The target is the chemotaxis protein CheE from Ferrovibrio.

Target sequence: MSNPSNGGETDAAPASQPADVQILKIKSRFSMLALREGGKPAAAALKAADAFLQAERNRYHGWVSDALQQLDQILDELPGSIPEALQAAYGLAMQIRDLGGTFNAPLVTDAADSMCELLYRLHAAGLYNAQAIATHQAVLRLVCAADQGQTSPDGMMEMLAGLKKIVGKFPRPQLPVKPGAGSTAQPH

Starting minibinder sequence: MTKKEIKNLLDFYFELDEKVDKSGKYSKAFKKFVFNIILYLASKLLENDPEIIMKTIKVFIKED

Predicted structure:
């Protein structure tokens, strides 16, 4: 699954190609290497492919952990003004969502997406709710830890459904999409 | 206060919140007071406790 929606997401991305494009190039290269080794998927070739995929997953976990740490720091400290902090946090939540989508981590993706929607609604309506934010942070940390194999709690899907209900308590301002302005549903 | 003491107090307030909801005799102001205490105590415990997280979500969903 690739994720680059770009109208409102042309944010300055990582220094390299999107992760899904890199994954496809890597899988294709390993297929060619196996063929060149006489077509047998020798234990060494399979072992090398597994080691490469594990290294990529470890990098993914590192990227998610770094983004999550920055997200939590911004939400806990609220640097600058609250609207600016919510906007910066939104960008980091989008990164985590996109990474989760790329690496087939649906719980990470869903938790980060709920945080994105919460932060968008709060920012767009000029609101702040520390409790909704903290609850989203706790669930996001939990699903990221589970994705890394550090825990295996029950009920994460129910938690995600609950986060959606929490988000539903906050208004979603209607954006004008009339001619001449060209507004998009882009967070601030 | 120790984390064990905070957990015991939080468990008490989780039970109180449930009784307050079932009773229907309590004011919105008192329900909100209980809700705020639960969030304060939960914030003092280490994150990543799934049971506390789920109970907190359920309390949050019920709050008007």
């Amino acid at each position: 699954m690739s994720n680059p929606s770009n109208g409102g997401e042309t944010d300055a991305a990582p220094a390299s190609q999107p992760a899904d494009v890199q994954i496809l190039k890597i899988k294709s290269r390993f297929s060619m290497l196996a063929l060149r080794e006489g077509g047998k998927p020798a234990a060494a070739a399979l072992k090398a492919a597994d080691a490469f995929l594990q290294a990529e997953r470890n990098r993914y976990h590192g990227w998610v952990s770094d983004a999550l740490q920055q997200l939590d720091q911004i939400l806990d400290e609220l640097p600058g003004s609250i609207p600016e902090a919510l906007q910066a946090a939104y960008g980091l939540a989008m990164q985590i969502r996109d990474l989760g989508g790329t690496f087939n981590a649906p719980l990470v993706t869903d938790a980060a997406d709920s945080m994105c929607e919460l932060l968008y609604r709060l920012h767009a309506a000029g609101l702040y709710n520390a409790q909704a934010i903290a609850t989203h942070q706790a669930v996001l940390r939990l699903v990221c830890a589970a994705d890394q194999g550090q825990t295996s709690p029950d009920g994460m899907m129910e938690m995600l459904a609950g986060l959606k209900k929490i988000v539903g308590k906050f208004p979603r301002p209607q954006l004008p999409v009339k001619p001449g302005a060209g507004s998009t549903a882009q967070p601030h | 206060m120790t984390k064990k003491e905070i957990k015991n107090l939080l468990d008490f307030y989780f039970e109180l919140d449930e009784k307050v909801d079932k009773s229907g005799k309590y004011s919105k102001a008192f329900k909100k007071f209980v809700f705020n205490i639960i969030l304060y105590l939960a914030s003092k415990l280490l994150e990543n406790d799934p049971e506390i997280i789920m109970k907190t979500i359920k309390v949050f969903i019920k709050e008007d």

All structures and effects described here come from computation, and none has been measured in an experiment.

## Step 1: N48E

Problem: What does N48E, in a binder loop, do to predicted affinity?

Solution: It stays about the same. N48 only grazes the target's A138, R141 and L142, and glutamate finds no lasting partner, so this side chain seems to contribute little. The starting design remains the parent, the design on which the next replacements are made.

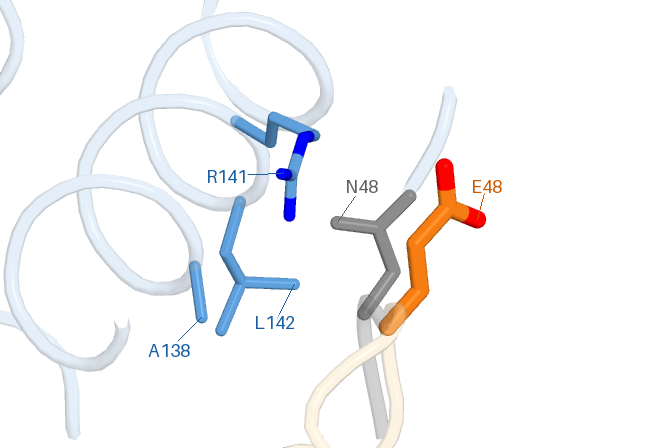
N48E near target A138, R141 and L142, with the old side chain gray, the new one orange and target residues blue. The close-ups each come from a single predicted structure, whose polar contacts are dashed; some don't hold up in repeat predictions, and the text doesn't count them.

## Step 2: I57K and F60Q

Problem: How does the binder respond to I57K and F60Q in its third helix?

Solution: Predicted affinity is far lower. In the parent, I57 rests against target T135, M159, G162 and I166, and F60 against Q131, A132, I166 and K169. The variant has no reliable pose, probably because polar groups suit this largely nonpolar surface poorly. Both replacements are discarded.

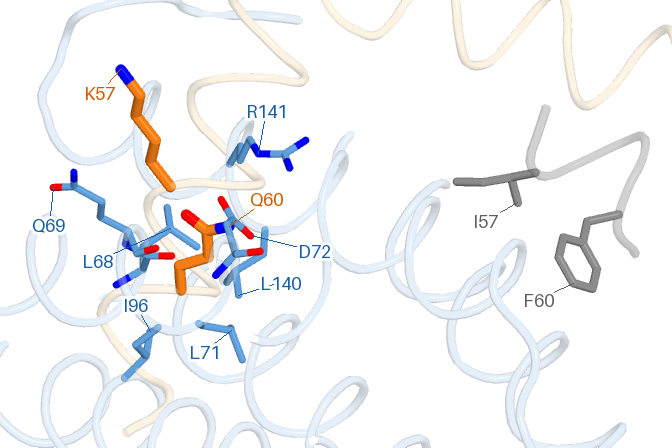
I57K and F60Q, with the variant laid onto the parent's pose and target residues including L68, D72, L140 and R141.

## Step 3: I57Y

Problem: What follows from I57Y alone?

Solution: Again predicted affinity is much lower, and the binder cannot be placed with confidence. Tyrosine is bulkier than isoleucine and carries a hydroxyl, so the site between target T135, M159 and I166 seems to need a compact nonpolar residue. I57 stays.

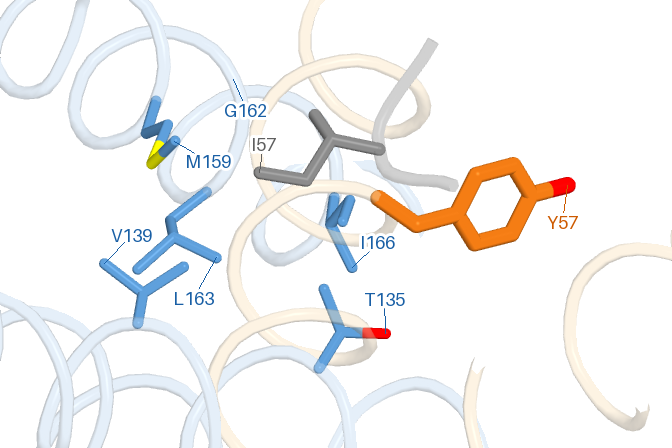
I57Y laid onto the parent's pose, among target T135, M159, G162 and I166.

## Step 4: L39F and K58G

Problem: What happens with L39F in helix 2 and K58G in helix 3?

Solution: The pair gives far lower predicted affinity. L39 lies against target Q131 and K58 forms a salt bridge with E158, whereas the variant has no dependable pose. The ring may crowd Q131, or glycine may cost both the charge pair and helix stability. Neither is kept.

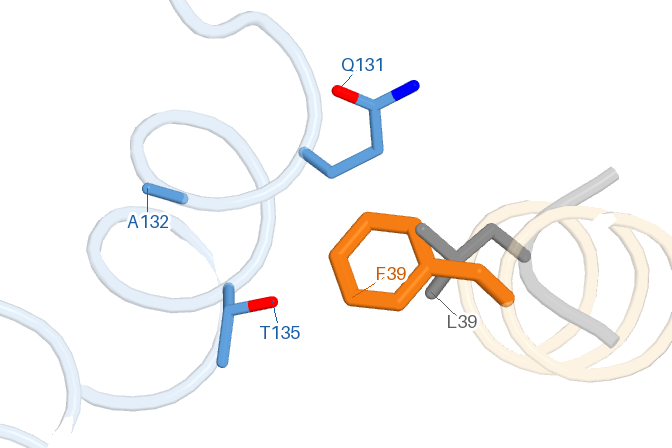
L39F laid onto the parent's pose, beside target Q131, A132 and T135.

## Step 5: S43K and L46R

Problem: How do S43K in helix 2 and L46R in the following loop fare?

Solution: Predicted affinity is higher. Neither old residue holds a steady contact, but K43 now leans on target A134 and R46 forms a salt bridge with D76, despite the nearby positive R141. These gains apparently outweigh losing the binder's P50 contact with P153 and K58 bridge to E158. This variant becomes the parent.

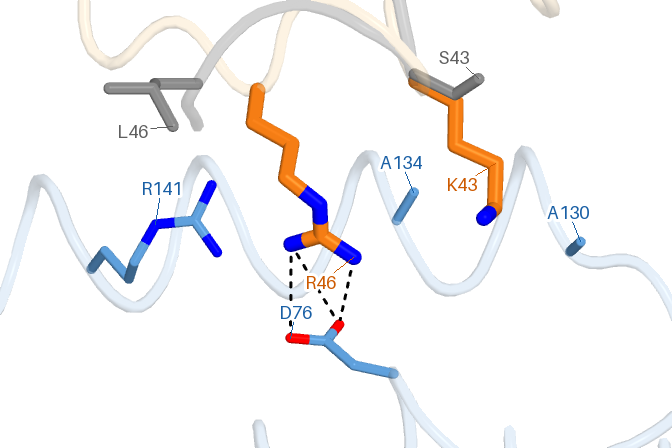
L46R and S43K near target D76, A130, A134 and R141, with the old binder laid onto the new pose.

## Step 6: P50G and I61F

Problem: What is the effect of P50G and I61F, at opposite ends of helix 3?

Solution: Predicted affinity falls far below the parent's. P50 normally touches target L142, while I61 fits against G162 and K165 with its backbone hydrogen-bonded to K169. No trustworthy pose remains. Glycine may loosen the start of the helix, or phenylalanine may be too large near G162. The parent stands.

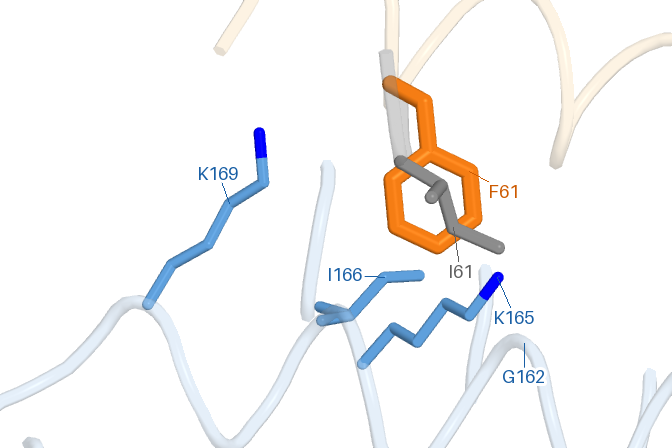
I61F beside target G162, K165, I166 and K169.

## Step 7: M54L and E63M

Problem: Where do M54L in helix 3 and E63M in the tail leave the design?

Solution: They bring higher predicted affinity. L54 covers target E158 and M159 as methionine did, and residue 63 keeps its backbone hydrogen bond to K169. Elsewhere, R46 also reaches target D72, and P50 regains P153. The binder may sit more snugly, though neither replacement can be credited alone. Both are carried forward.

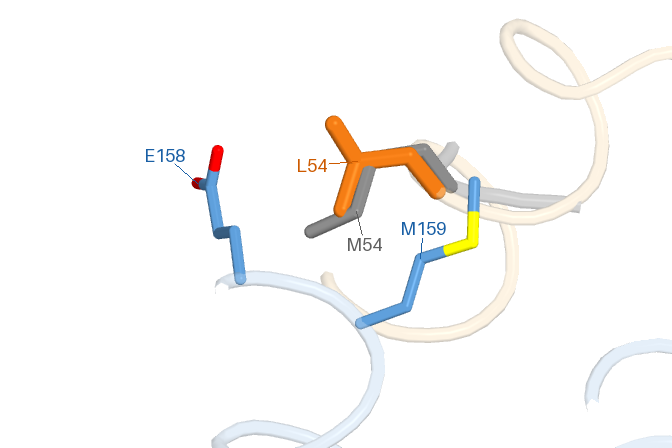
M54L against target E158 and M159.

## Step 8: F60I and I61L

Problem: What comes of F60I and I61L, neighbors in helix 3?

Solution: Predicted affinity is much lower. I60 keeps target Q131 and I166 and adds T135, but gives up A132 and K169. L61 trades G162 for I166 and loses the backbone bond to K169. Both remain hydrophobic, which suggests that shape matters here too. The pair is dropped.

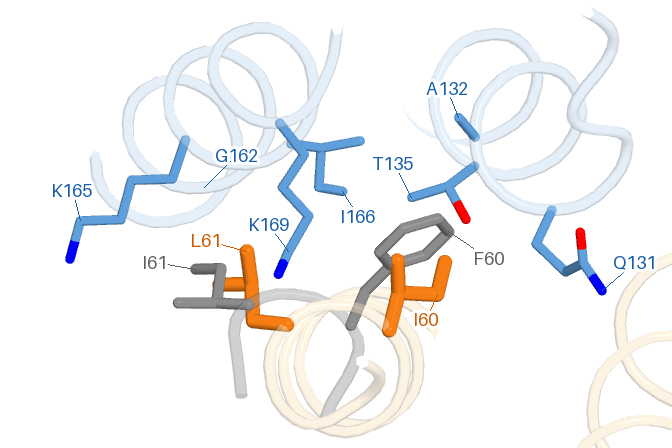
F60I and I61L among target Q131, A132, T135, G162, K165, I166 and K169.

## Step 9: N48P and L54I

Problem: How does the parent take N48P in the loop with L54I in helix 3?

Solution: The result is far lower predicted affinity. P48 merely brushes target L142, and I54 keeps M159 but exchanges E158 for G155. The binder's K43 leaves A130 and A134, and R46 loses D72. A stiffened loop or isoleucine's branching close to the backbone could shift the binder. Neither replacement is retained.

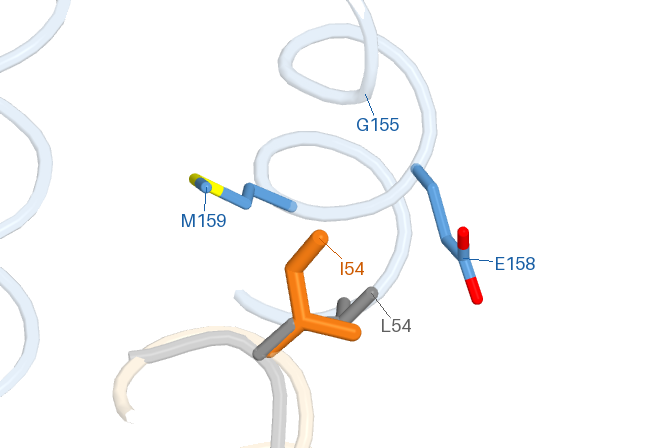
L54I near target G155, E158 and M159.

## Step 10: R46L and L54M

Problem: What if R46L and L54M restore two starting residues?

Solution: Predicted affinity ends up much lower. M54 meets the same target residues as leucine, but L46 cannot pair with D72 or D76 and has no stable contact. The lost charge pairing is the likelier cause, although this step does not isolate it. R46 and L54 stay.

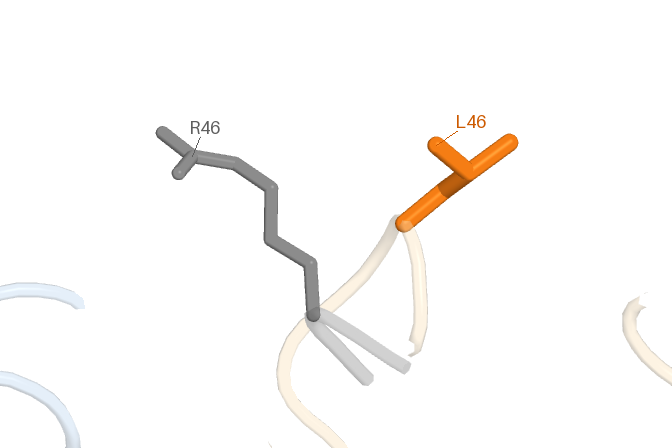
R46L, with the old binder laid onto the new pose and no target residue close enough to draw.

## Step 11: E47R and K58N

Problem: What do E47R in the loop and K58N in helix 3 produce?

Solution: A large drop in predicted affinity follows. Residue 47 has no steady partner before or after. K58, which bridges to target E158 again in this parent, becomes a shorter, neutral residue that hardly reaches it. R46 also loses D72, and K43 its packing. The broken bridge or the altered loop charge may be responsible, and both replacements are discarded.

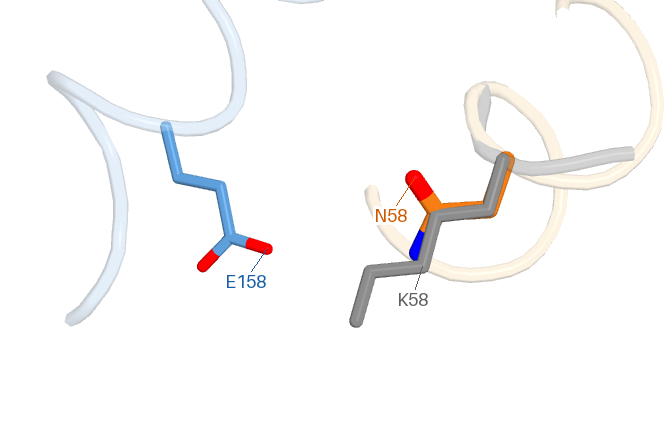
K58N beside target E158.

## Step 12: E47M

Problem: How does E47M fare in the same loop?

Solution: Predicted affinity is lower. Methionine settles against target A134 and A138, where glutamate had no lasting contact, while K43 loses A130. These contacts do not clearly explain the decline. The parent is unchanged.

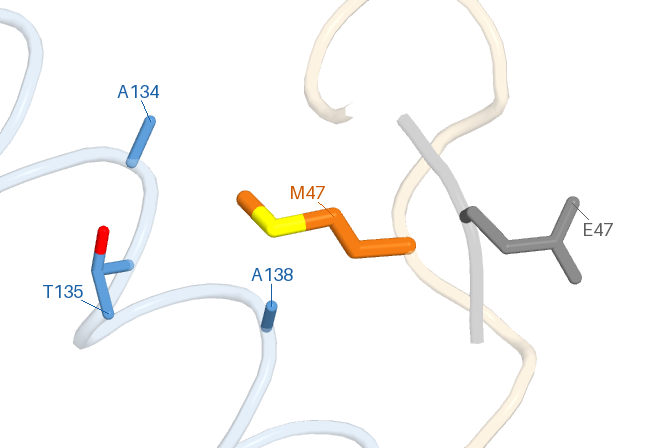
E47M near target A134, T135 and A138.

## Step 13: K43S

Problem: What does reversing one helix 2 replacement with K43S do?

Solution: Predicted affinity barely moves. Serine touches target Q131 in place of lysine's A130 and A134. Lysine thus seems dispensable, pointing to R46 as the main source of the gain in step 5. The parent keeps K43.

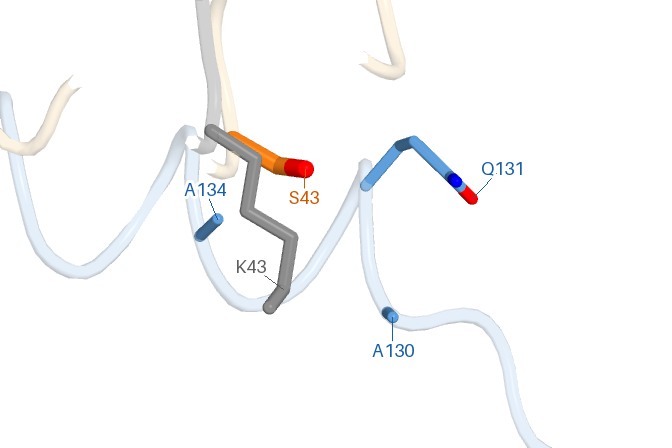
K43S near target A130, Q131 and A134.

## Step 14: R46T

Problem: What is the effect of the loop replacement R46T alone?

Solution: The variant has lower predicted affinity. Short, neutral threonine forfeits the salt bridges to target D72 and D76, and K43 slips off A130 and A134. This single replacement supports the inference that arginine's reach and charge matter here. R46 stays.

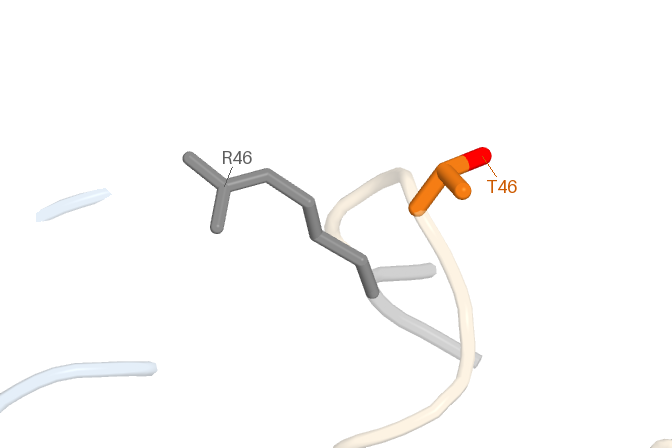
R46T, with the old binder laid onto the new pose and no target residue near enough to show.

## Step 15: F35Q, Y40E and I61V

Problem: What happens with F35Q and Y40E in helix 2, plus I61V in helix 3?

Solution: Predicted affinity is higher. Residue 35 has no steady target contact in either form, while E40 makes a hydrogen bond to Q131 that tyrosine lacked. V61 preserves the contacts with G162, K165 and K169. The backbone of F60 now also bonds to K169, though R46 loses D72 and I57 loses I166. The new hydrogen bonds may explain the gain, but no replacement is isolated. All three enter the parent.

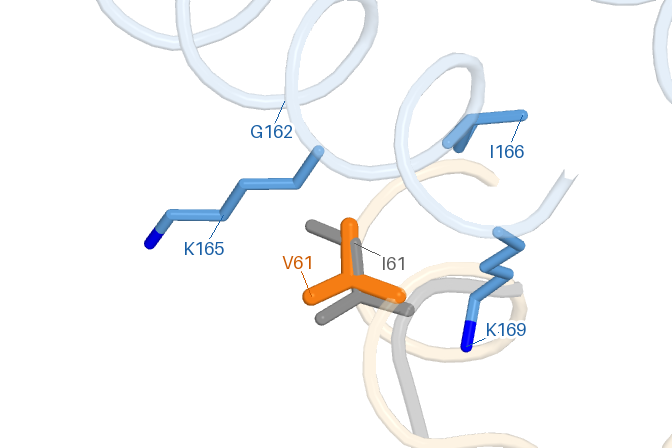
I61V beside target G162, K165, I166 and K169.

## Step 16: E40N and V61A

Problem: What follows when E40N and V61A shorten two of those side chains?

Solution: Predicted affinity is essentially unchanged. N40 still hydrogen-bonds to target Q131, so a charge seems unnecessary there. A61 loses G162 but retains K165 and the backbone bond to K169, and I57 picks up L163. The parent keeps E40 and V61.

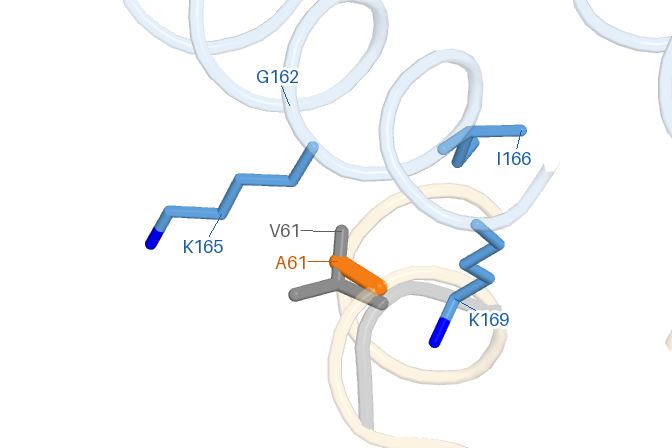
V61A near target G162, K165, I166 and K169.

## Step 17: E47M

Problem: What does E47M do in the current parent?

Solution: This time predicted affinity is higher. Where glutamate had no steady contact, M47 lies against target T135 and A138. R46 regains D72 and rests on R141, although the loop's hydrogen bonds to R141 disappear. Unlike in step 12, K43 keeps A130, so the replacements from step 15 may let methionine fit differently. M47 is carried forward.

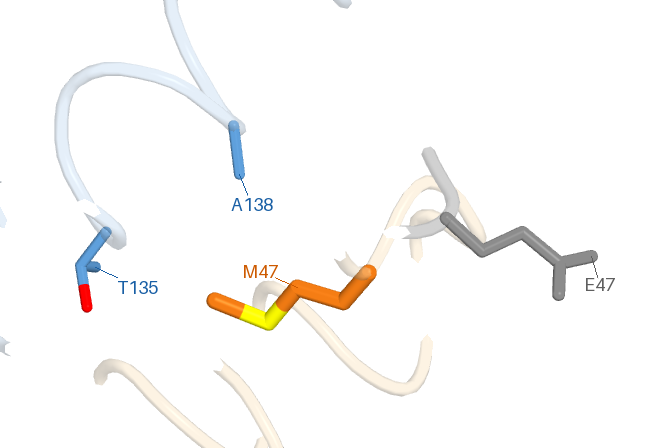
E47M against target T135 and A138.

## Step 18: R46E and F60I

Problem: How do R46E in the loop and F60I in helix 3 affect the design?

Solution: Predicted affinity is far lower. E46 has no stable contact and is probably repelled by target D72 and D76. I60 keeps Q131, I166 and its backbone bond to K169, but no longer packs against A132 or K169. Either loss could contribute, and neither replacement is kept.

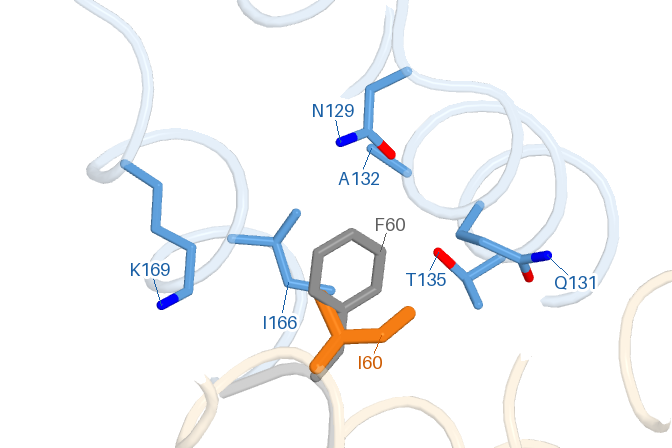
F60I among target N129, Q131, A132, T135, I166 and K169.

## What the predictions favor

The best design comes from step 17, with a confidently modelled interface and far higher predicted affinity than the start. It carries F35Q, Y40E, S43K, L46R, E47M, M54L, I61V and E63M.

Final sequence: MTKKEIKNLLDFYFELDEKVDKSGKYSKAFKKFVQNIILELAKKLRMNDPEIILKTIKVFVKMD

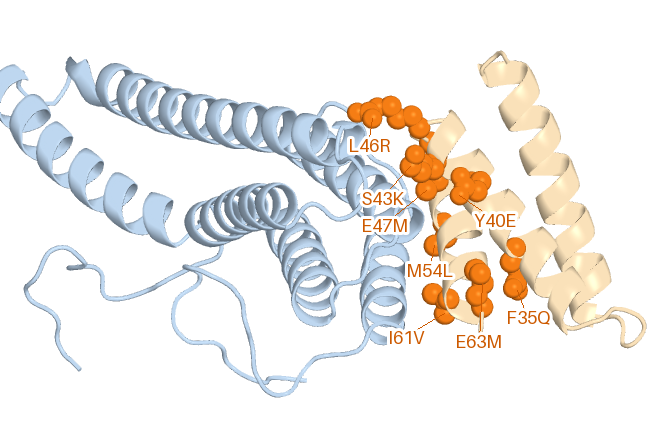
The final complex, with the target pale blue, the binder pale orange and side chains that differ from the start as orange spheres.

The predictions favor a nonpolar face on binder helix 3, with P50, I53, L54 and I57 covering target A138, L142, M159 and G162. Position 57 suits a compact aliphatic residue, position 60 an aromatic ring reaching A132 and K169, and position 61 a modest side chain, with the nearby backbone bonded to K169.

Around that face, they favor arginine at binder position 46 for target D72 and D76, lysine at 58 for E158, and a hydrogen-bonding residue at 40 for Q131. Methionine at 47 helps only in the later parent, and position 43 accepts lysine or serine.

They most clearly disfavor tyrosine at 57 and losing arginine at 46. Polar residues at 57 and 60, isoleucine at 54 or 60, leucine or phenylalanine at 61, and removal of K58 also look best avoided, though each is tested only alongside another replacement.